# Notebook: designing a minibinder against a toxin-immunity protein

The target is immunity protein 8 of a polymorphic toxin system from *Blastopirellula marina*. Immunity proteins of this kind protect a cell from toxins of its own making.

Target sequence: MQIEVKESCPNDFLNWDEFAQQPPPDPYDAYGWFHITVGEVGQEAGNDFQVCVATPTAFGRLKALGTIPGILVDWFDAATVRQAIETKVASTKTNTWHQAVDQLRTYMLWEYEGMAGN

The binder is a minibinder of 92 residues, and the first running best is the starting design.

Starting sequence: MKYEIEIIRDGDRVFILVKDEKGNHYFLYFDKKGDLILRSSESRDGGVKVREILSPERLEKLLNDEELLKKKVIKVVERYKKKYEKYKKKHL

Structure prediction before any mutation:
Amino acid sequence: MQIEVKESCPNDFLNWDEFAQQPPPDPYDAYGWFHITVGEVGQEAGNDFQVCVATPTAFGRLKALGTIPGILVDWFDAATVRQAIETKVASTKTNTWHQAVDQLRTYMLWEYEGMAGN
Amino acid sequence: MKYEIEIIRDGDRVFILVKDEKGNHYFLYFDKKGDLILRSSESRDGGVKVREILSPERLEKLLNDEELLKKKVIKVVERYKKKYEKYKKKHL
């Protein structure tokens, strides 16, 4: 089965356009959280996830905050980050939605994480 | 849609009450980790309905800019309303 990003948004901005207009001071040293909806291709339904995207140089700061980035990028601009998220999600290859969610949860926070017993 | 938003500061804590045009109430606050939490008047158990993870820089901006905080809160409420309506239709 194939899955895809249905919708996405940077948590630290109102939308992707605002992120594109307000790039980080150093795009080689940045991180952020992103809300995404992931679902099966051809279906309207999906689940929500949150993912931390970071440059490798931000790893130490994130570790101090108790966070491991789910996606690494070399350059933290809106287009690169959005493409990295979409590409990694689309690369998921499983037979069932439950298996797809299990793989996504290895690097993202699922909307039901911690609600039904983890 | 129009929202009435009241921001209540209690010491170092911030609470946000949101009322939509239909009279529904949404209660938001920042938890101890700095995540923005939403609870809804449509849930009697008071459970967490949305958790929005924020960077420390974004959190600081929101706590110091009420107009920006209102915009963020509206976005979170609208995301929840969309999911809640979808859930109700499926289970009716």
């Amino acid at each position: 089965m194939q899955i895809e990003v249905k919708e996405s948004c940077p948590n630290d901005f109102l939308n992707w356009d605002e992120f594109a207009q307000q790039p980080p001071p150093d795009p080689y040293d940045a991180y952020g959280w992103f809300h995404i909806t992931v679902g099966e291709v051809g279906q309207e339904a999906g689940n929500d996830f949150q993912v931390c995207v970071a440059t490798p140089t931000a790893f130490g700061r994130l570790k101090a905050l108790g966070t491991i980035p789910g996606i690494l990028v070399d350059w933290f601009d809106a287009a690169t980050v959005r493409q990295a998220i979409e590409t990694k999600v689309a690369s998921t290859k499983t037979n069932t939605w439950h298996q797809a969610v299990d793989q996504l949860r290895t690097y993202m926070l699922w909307e039901y994480e911690g609600m039904a017993g983890n | 849609m129009k929202y009435e938003i009241e921001i209540i500061r209690d010491g170092d804590r911030v609470f946000i009450l949101v009322k939509d045009e239909k009279g529904n109430h949404y209660f938001l606050y920042f938890d101890k980790k700095g995540d923005l939490i939403l609870r809804s008047s449509e849930s009697r158990d008071g459970g967490v309905k949305v958790r929005e993870i924020l960077s420390p820089e974004r959190l600081e901006k929101l706590l110091n800019d009420e107009e920006l905080l209102k915009k963020k809160v509206i976005k979170v409420v609208e995301r929840y309303k969309k999911k809640y309506e979808k859930y109700k239709k499926k289970h009716l």

All structures and binding effects here are computed predictions, not laboratory measurements.

The site poses a mixed chemical problem. The target offers scattered acids (E7, D12, E18, D48, E111), a loop from N11 to L14 with exposed backbone, and an aromatic and greasy region that includes W33, Y112 and M115. A binder must answer charge, satisfy polar backbone and cover hydrophobic surface, all at once.

In the starting model, the binder's strand 5 and the loop after it run beside the target's N11 and Q50. R51 and I53 make backbone hydrogen bonds there, and I53 also rests on W33. S55 and R58 engage D12. Along helix 2, K72 and K75 reach the backbone of N11 and L14, R79 lies against H35, and K82 and K83 form salt bridges with E7 and E111.

## 1. L54Y, S55H, K75G

This candidate changes two neighboring loop residues and one on helix 2. It is predicted to be deleterious, so the starting design remains the running best. Before the swaps, L54 touches N11 and D12 only lightly, S55 hydrogen-bonds to D12 through both backbone and side chain, and K75 lies on C9 while bonding to the backbone of L14. The model of the variant is too uncertain to show what replaces these contacts. Glycine has no side chain to reach L14, which may contribute, but the three effects cannot be separated.

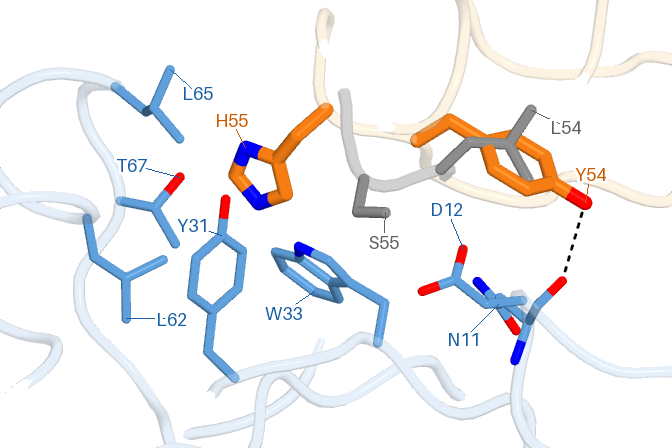
Close-up of S55H and L54Y, old side chains gray and new ones orange, with target residues including N11, D12, Y31 and W33 in blue. In every panel, a dashed line is a polar contact in that particular model; the text counts only contacts that most of the models share.

## 2. K75Y, R79Y

Two basic residues on helix 2 both become tyrosine. The pair comes out behind in the prediction and is not carried forward. K75 had served C9 and the backbone of L14, while R79 had covered H35. The new arrangement is not modelled reliably enough to read. A plausible reason is the loss of two positive charges beside an acidic target, though neither tyrosine is tested alone.

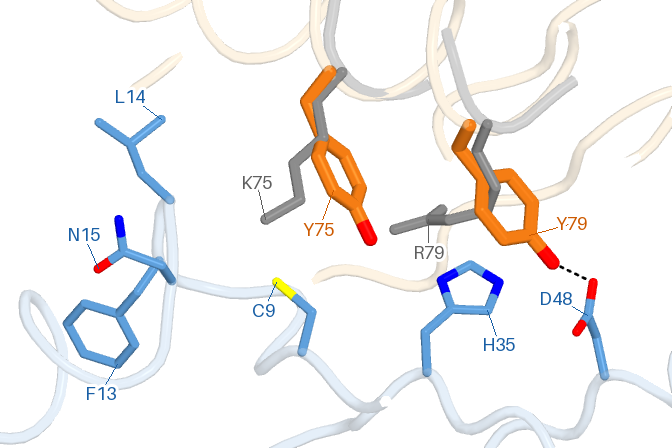
Close-up of K75Y and R79Y, with target residues including C9, F13, L14 and H35.

## 3. E52H, K72R, K82M

The swaps fall on strand 5 (E52) and helix 2 (K72 and K82). Together they are expected to reduce affinity, and the running best stands. E52 had rested on N11, K72 had bonded to the backbone of N11, and K82 had paired with E7. Again the variant's contacts cannot be trusted in detail. Methionine carries no charge, so losing the partner of E7 is one likely cost; the shares of the other two swaps are unknown.

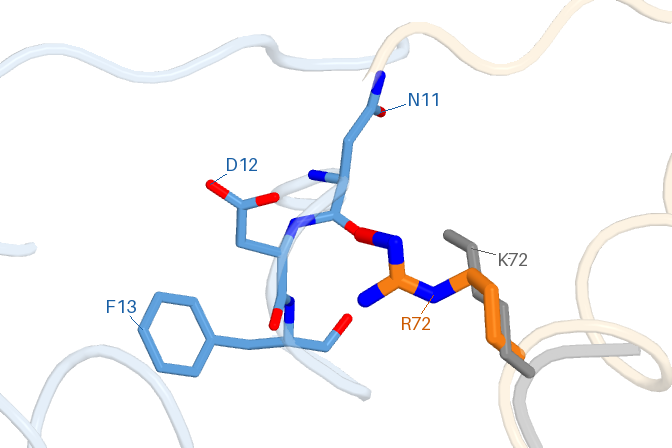
Close-up of K72R, with target residues N11, D12 and F13.

## 4. R58Q

This single swap sits on helix 1, facing D12. It is predicted to be neutral, and the running best is kept unchanged. Q58 still hydrogen-bonds to the backbone of D12 and still lies against that residue, as R58 did. Nearby, K75 trades the backbone of L14 for those of P10 and F13, while S55 gives up its backbone bond to D12 and gains contact with Y31. Glutamine is polar though uncharged, which probably explains why it can stand in here.

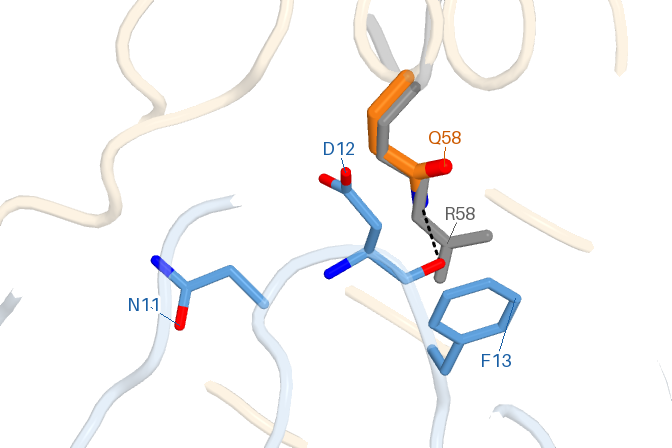
Close-up of R58Q, with target residues N11, D12 and F13.

## 5. P56A, R79E, K82L

One swap is at the start of helix 1 and two are on helix 2. The candidate is predicted to be damaging and is set aside. P56 had only grazed Y31, whereas R79 had covered H35 and K82 had paired with E7. The variant's pose is uncertain, so its new contacts are unknown. The likeliest problem is electrostatic: two positive charges disappear and a negative one arrives near an acidic surface. The part played by P56A stays open.

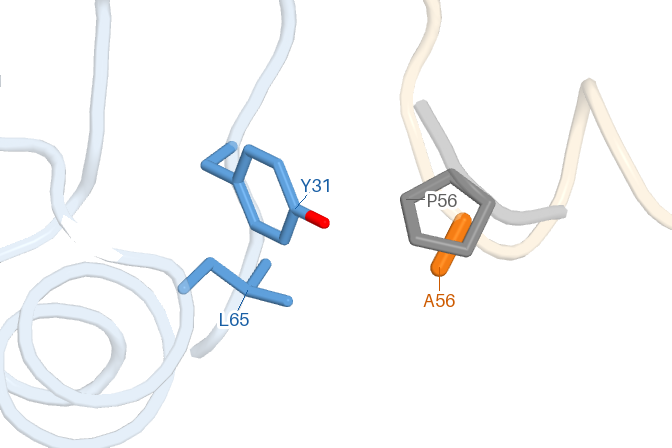
Close-up of P56A, with target residues Y31 and L65.

## 6. I53S, R79F, K83R

Here a loop isoleucine becomes serine, and two helix 2 residues change with it. The candidate comes out behind in the prediction, leaving the running best in place. I53 had packed on W33 and Q50 as well as making backbone bonds to N11 and Q50; R79 had covered H35, and K83 had paired with E111. No dependable contacts can be read for the variant. Serine is smaller and more polar than isoleucine, so weaker cover over W33 is a reasonable suspicion, not an isolated cause.

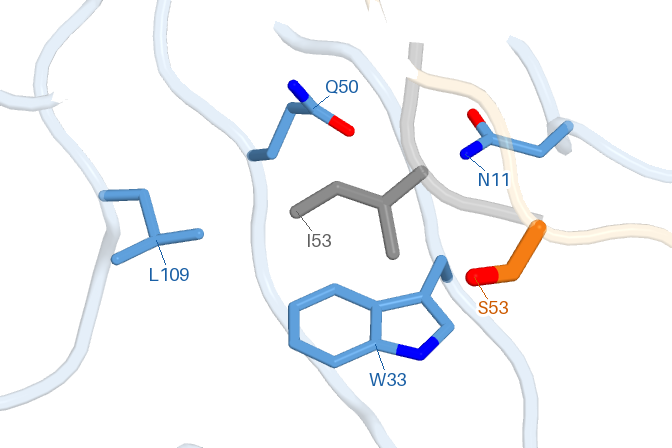
Close-up of I53S, with target residues N11, W33, Q50 and L109.

## 7. K72H

A single helix 2 residue, close to N11 and L14, changes from lysine to histidine. It is predicted to be strongly beneficial, and K72H enters the running best. The contacts explain this only in part. H72 loses the bond to the backbone of N11 and merely grazes N11 and L14. Its neighbors change more: L54 now packs on N11, and K75 bonds to the backbone of P10 and F13 instead of L14. Histidine is less bulky along its length and usually less charged than lysine, which may let those neighbors settle.

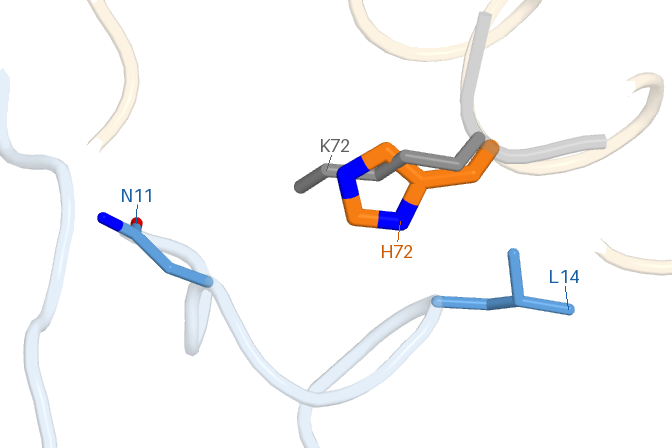
Close-up of K72H, with target residues N11 and L14.

## 8. K83M, K86R

Both swaps lie on helix 2, near D48 and E111. The pair is predicted to be advantageous, and both changes are carried forward. K83 had bridged D48 and E111; M83 packs against the same two residues and makes a backbone hydrogen bond to Y112. K86 had hardly met the target, at E44, while R86 forms a salt bridge with D48 and lies on G46. Y87 also gains contact with Y112 and M115. Arginine plausibly takes over the charge pairing that methionine gives up, but the two swaps are not tested apart.

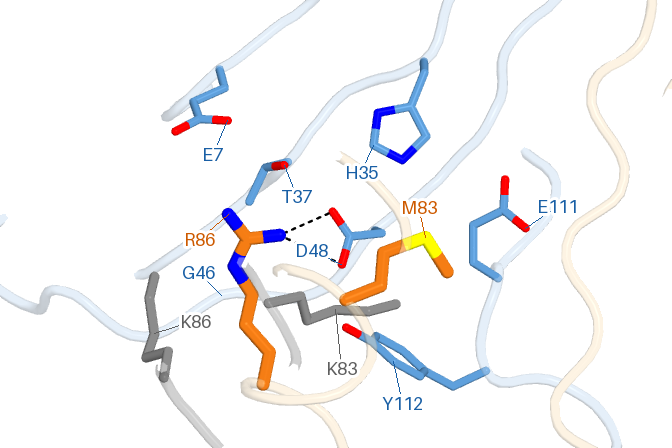
Close-up of K83M and K86R, with target residues including T37, G46, D48, E111 and Y112.

## 9. K75N, K82I

Two helix 2 lysines are replaced, one by a shorter polar residue and one by a greasy one. The result is predicted to be severely deleterious, so neither is kept. K75 had packed on C9 and L14 and bonded to the backbone of P10, N11 and F13; N75 retains only a bond to the backbone of L14. K82 had paired with E7, and I82 has no steady target contact. Asparagine's shorter reach and isoleucine's missing charge fit these losses, though their separate costs are unknown.

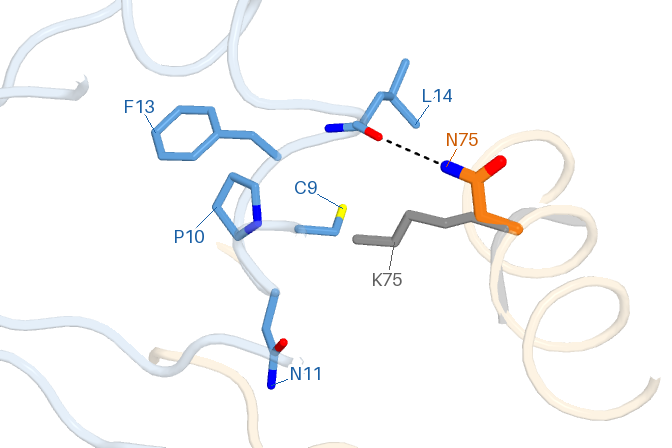
Close-up of K75N, with target residues C9, P10, N11, F13 and L14.

## 10. V48F, H91F

A loop residue and one near the end of helix 2 both become phenylalanine. The pair is expected to enhance affinity and joins the running best. V48 and H91 had made only slight contact with M115 and A116. Now F48 packs on Y112 and M115, and F91 on Y112 and A116. Larger aromatic faces probably suit this hydrophobic patch, although the gain cannot be divided between them.

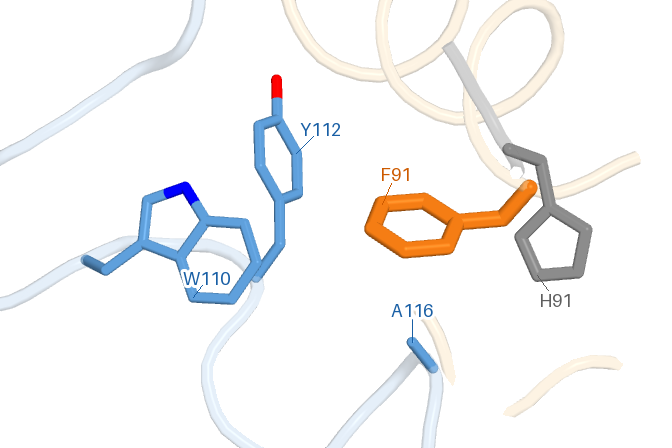
Close-up of H91F, with target residues W110, Y112 and A116.

## 11. M83N, F91V

These helix 2 swaps replace two hydrophobic side chains with smaller ones. The candidate is predicted to be damaging, and M83 and F91 remain. N83 hydrogen-bonds to E111 but loses the packing on D48 and E111 and the backbone bond to Y112. V91 has no steady contact where F91 had covered Y112 and A116. Contacts made by I53, R58 and Y87 weaken too. Reduced hydrophobic cover is the simplest reading, with the two swaps unresolved.

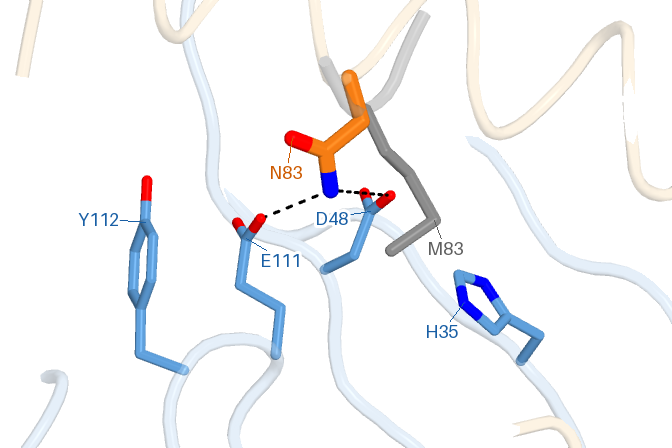
Close-up of M83N, with target residues H35, D48, E111 and Y112.

## 12. R58E, R79K, R86E

Three arginines change, two to glutamate and one to lysine. The set is predicted to be severely damaging and is dropped. R58 had met D12, F13 and E18, R79 had covered H35, and R86 had paired with D48 and packed on T37. None of the replacements keeps a steady target contact, and the binder is modelled in a different pose. Glutamates at 58 and 86 would face acids, so repulsion is a likely contributor; R79K cannot be judged separately.

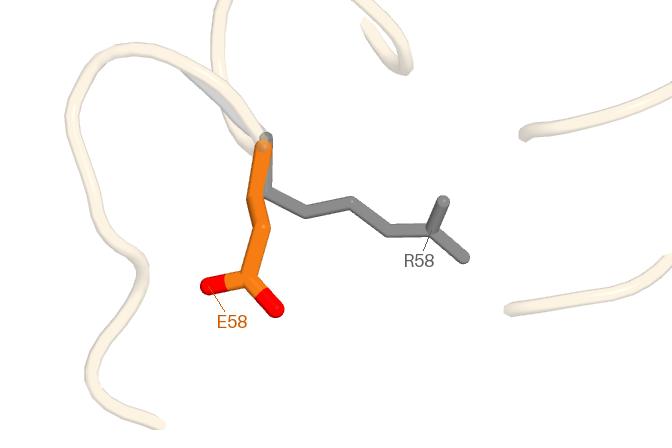
Close-up of R58E, with the old binder laid onto the new pose and no target residue near enough to draw.

## 13. S55D, R58K

Both swaps address the D12 region, from the loop and from helix 1. They come out far behind in the prediction, and the running best is unchanged. D55 keeps the backbone bond to D12, but its side chain bonds to Y31 instead. K58 still bonds to the backbone of D12 and rests on that residue, yet loses F13 and the salt bridge with E18. An added acid beside D12 is an unfavorable match in charge, which may matter here. R86 gains contact with G46, evidently without compensating.

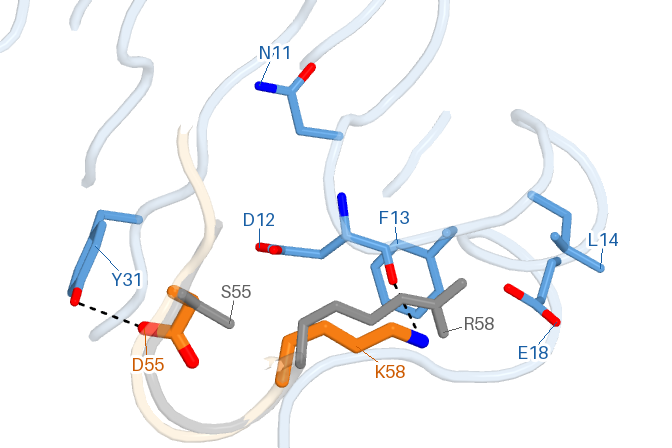
Close-up of R58K and S55D, with target residues including D12, F13, E18 and Y31.

## 14. R51D, K82D, F91M

Swaps on strand 5, mid-helix 2 and late helix 2 are combined. The candidate is predicted to be strongly deleterious and goes no further. D51 keeps its backbone bond to Q50, so that contact does not account for the drop. D82, however, places a negative charge close to E7 where K82 had formed a salt bridge, and M91 loses the contact F91 had made with Y112 and A116. Charge repulsion at E7 is a probable factor, but not an isolated one.

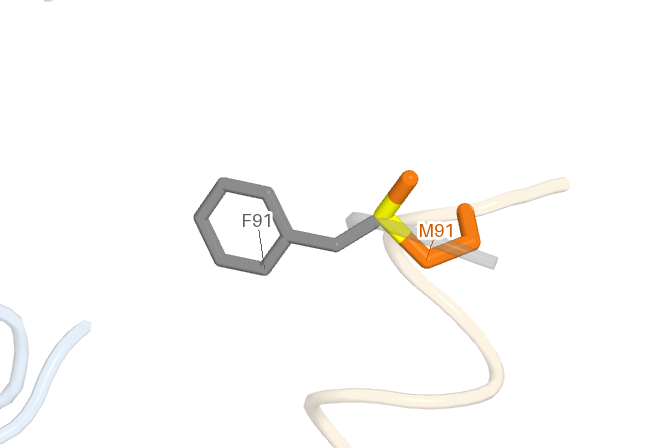
Close-up of F91M, with the old binder laid onto the new pose and no target residue near enough to draw.

## 15. V50K

One strand 5 valine, without steady target contact, becomes lysine. The swap is predicted to be tolerated, with no meaningful change, so it is not adopted on its own. K50 hydrogen-bonds to H35 and forms a salt bridge with E111, and K90 gains a bond to the backbone of G46. I53, meanwhile, loses its packing on Q50. Opposite charges explain the new pairing with E111, but the contacts do not show why it brings no predicted gain.

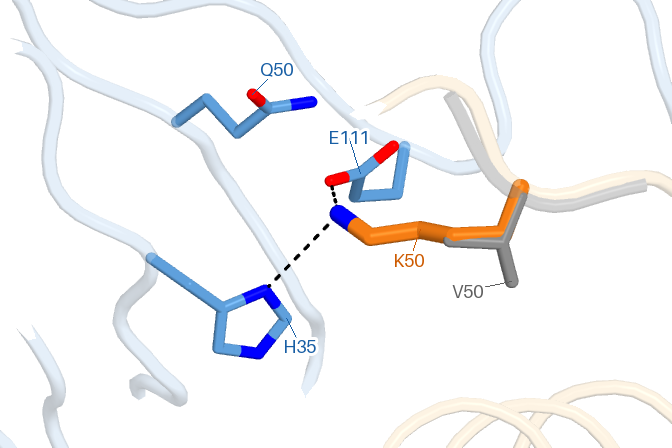
Close-up of V50K, with target residues H35, Q50 and E111.

## 16. V50K, S55T, K90E

V50K returns, now with a loop swap and a late helix 2 swap. The trio comes out ahead in the prediction, and all three changes are carried forward. K50 again pairs with E111. T55 keeps both of S55's hydrogen bonds to D12 and adds packing on D12 and Y31, in line with its extra methyl group. K90 had grazed N47, W97 and W110, whereas E90 hydrogen-bonds to N47 and W97. Since V50K alone is neutral, the gain seems to need S55T, K90E or the combination; which one is unresolved.

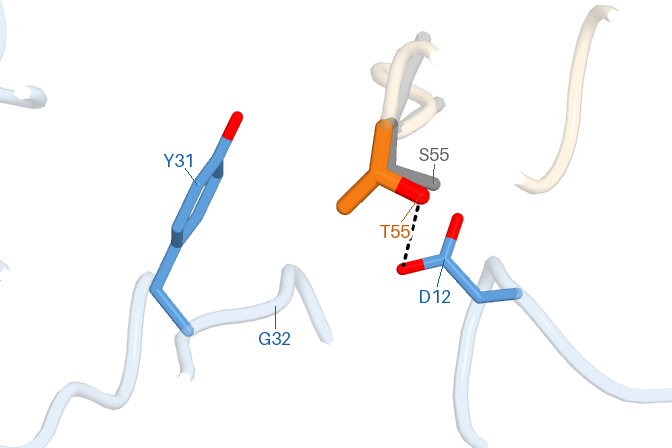
Close-up of S55T, with target residues D12, Y31 and G32.

## 17. R58K, R86E

An arginine on helix 1 becomes lysine, and one on helix 2 becomes glutamate. The pair is predicted to be severely damaging, and both arginines stay. R58 had reached D12, F13 and E18; R86 had met T37, G46 and D48. Neither replacement has steady target contact, and the modelled pose shifts altogether. Putting a negative charge where R86 had faced D48 is a likely cause, while the cost of R58K remains uncertain.

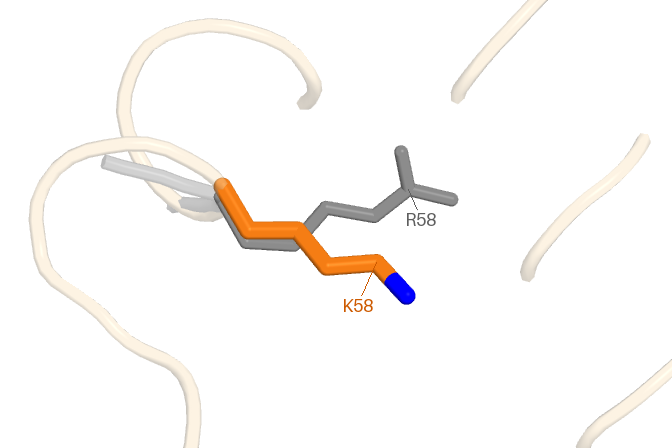
Close-up of R58K, with the old binder laid onto the new pose and no target residue near enough to draw.

## 18. K61E, Y87L

The swaps are on helix 1 and helix 2. This candidate is expected to reduce affinity greatly, so the running best holds. K61 had only brushed Q22, but Y87 had packed on Y112 and M115. Neither new residue keeps steady contact, and the binder adopts a different pose. Losing an aromatic ring from the Y112 and M115 patch is a plausible contributor, though K61E changes charge at the same time.

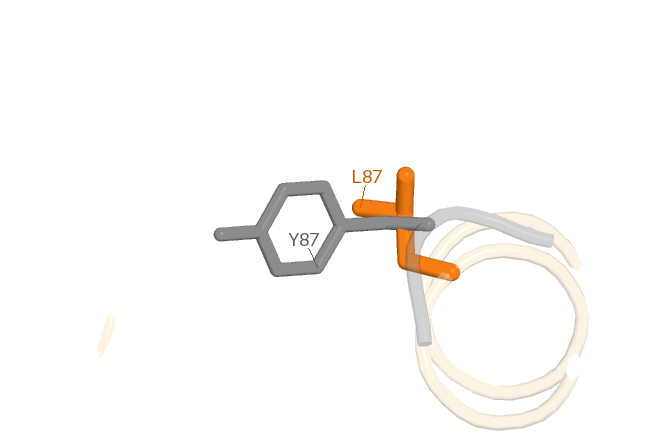
Close-up of Y87L, with the old binder laid onto the new pose and no target residue near enough to draw.

## 19. R79L, M83F

Two helix 2 residues change, one losing its charge and the other becoming aromatic. The pair comes out behind in the prediction and is not adopted. L79 still covers H35, as R79 did. F83 keeps M83's contacts with D48, E111 and Y112 and adds M115. The contacts therefore do not explain the poorer result, and they do not show which swap is responsible.

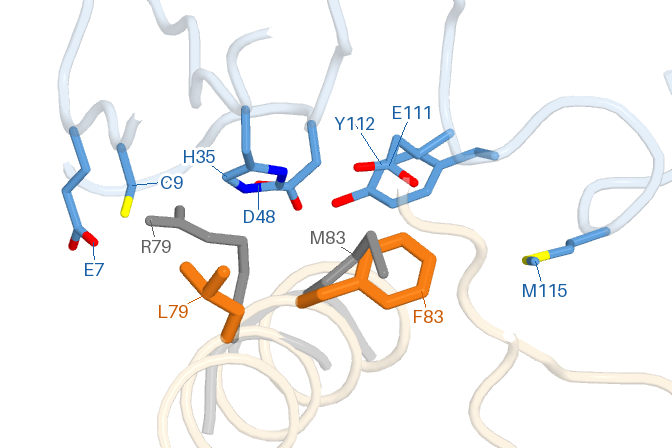
Close-up of M83F and R79L, with target residues including E7, H35, D48, E111, Y112 and M115.

## The overall best

The overall best is the candidate adopted at trial 16. It carries V48F, V50K, S55T, K72H, K83M, K86R, K90E and H91F, and is predicted to bind far better than the starting design, with a confidently modelled interface.

Final sequence: MKYEIEIIRDGDRVFILVKDEKGNHYFLYFDKKGDLILRSSESRDGGFKKREILTPERLEKLLNDEELLKKHVIKVVERYKKMYERYKKEFL

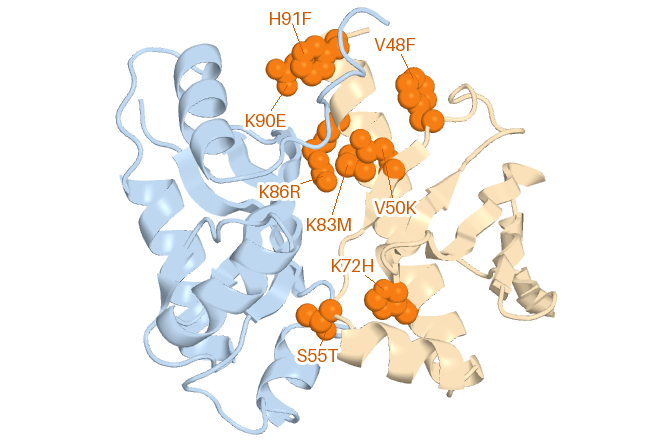
The whole final complex, with the target pale blue, the binder pale orange, and the side chains that differ from the start shown as orange spheres.

## What this target wants from a binder

The predictions favor positive charge where the target is acidic. K82 opposite E7 is the steadiest example: methionine, leucine, isoleucine and aspartate all appear in losing candidates, though always beside other swaps. R86 suits D48, and glutamate there accompanies two large losses. R58 serves D12, F13 and E18 together. Glutamine is tolerated there in the starting design, while glutamate and lysine appear only in losing combinations.

Along the N11 to L14 loop, the predictions favor a long basic side chain at K75 and a compact histidine at 72, the clearest single-swap gain. At 55, a small hydroxyl residue fits D12, with threonine in the best design; histidine and aspartate fare poorly in combinations. I53 is worth keeping for its contact with W33, although serine is tested only in company.

Around Y112 and M115, broad hydrophobic cover is favored: phenylalanine at 48 and 91, methionine at 83 and tyrosine at 87. More contact is not automatically better, as M83F with R79L shows. R79 is best left as arginine, since every candidate replacing it falls behind, even when H35 stays covered.

What to avoid is acid placed against acid, and trimmed side chains over the hydrophobic patch. Acid can still work where its neighbors are polar: E90 meets N47 and W97 in the best design. K50 pairs with E111 but is neutral alone, a reminder that a new salt bridge need not improve predicted affinity.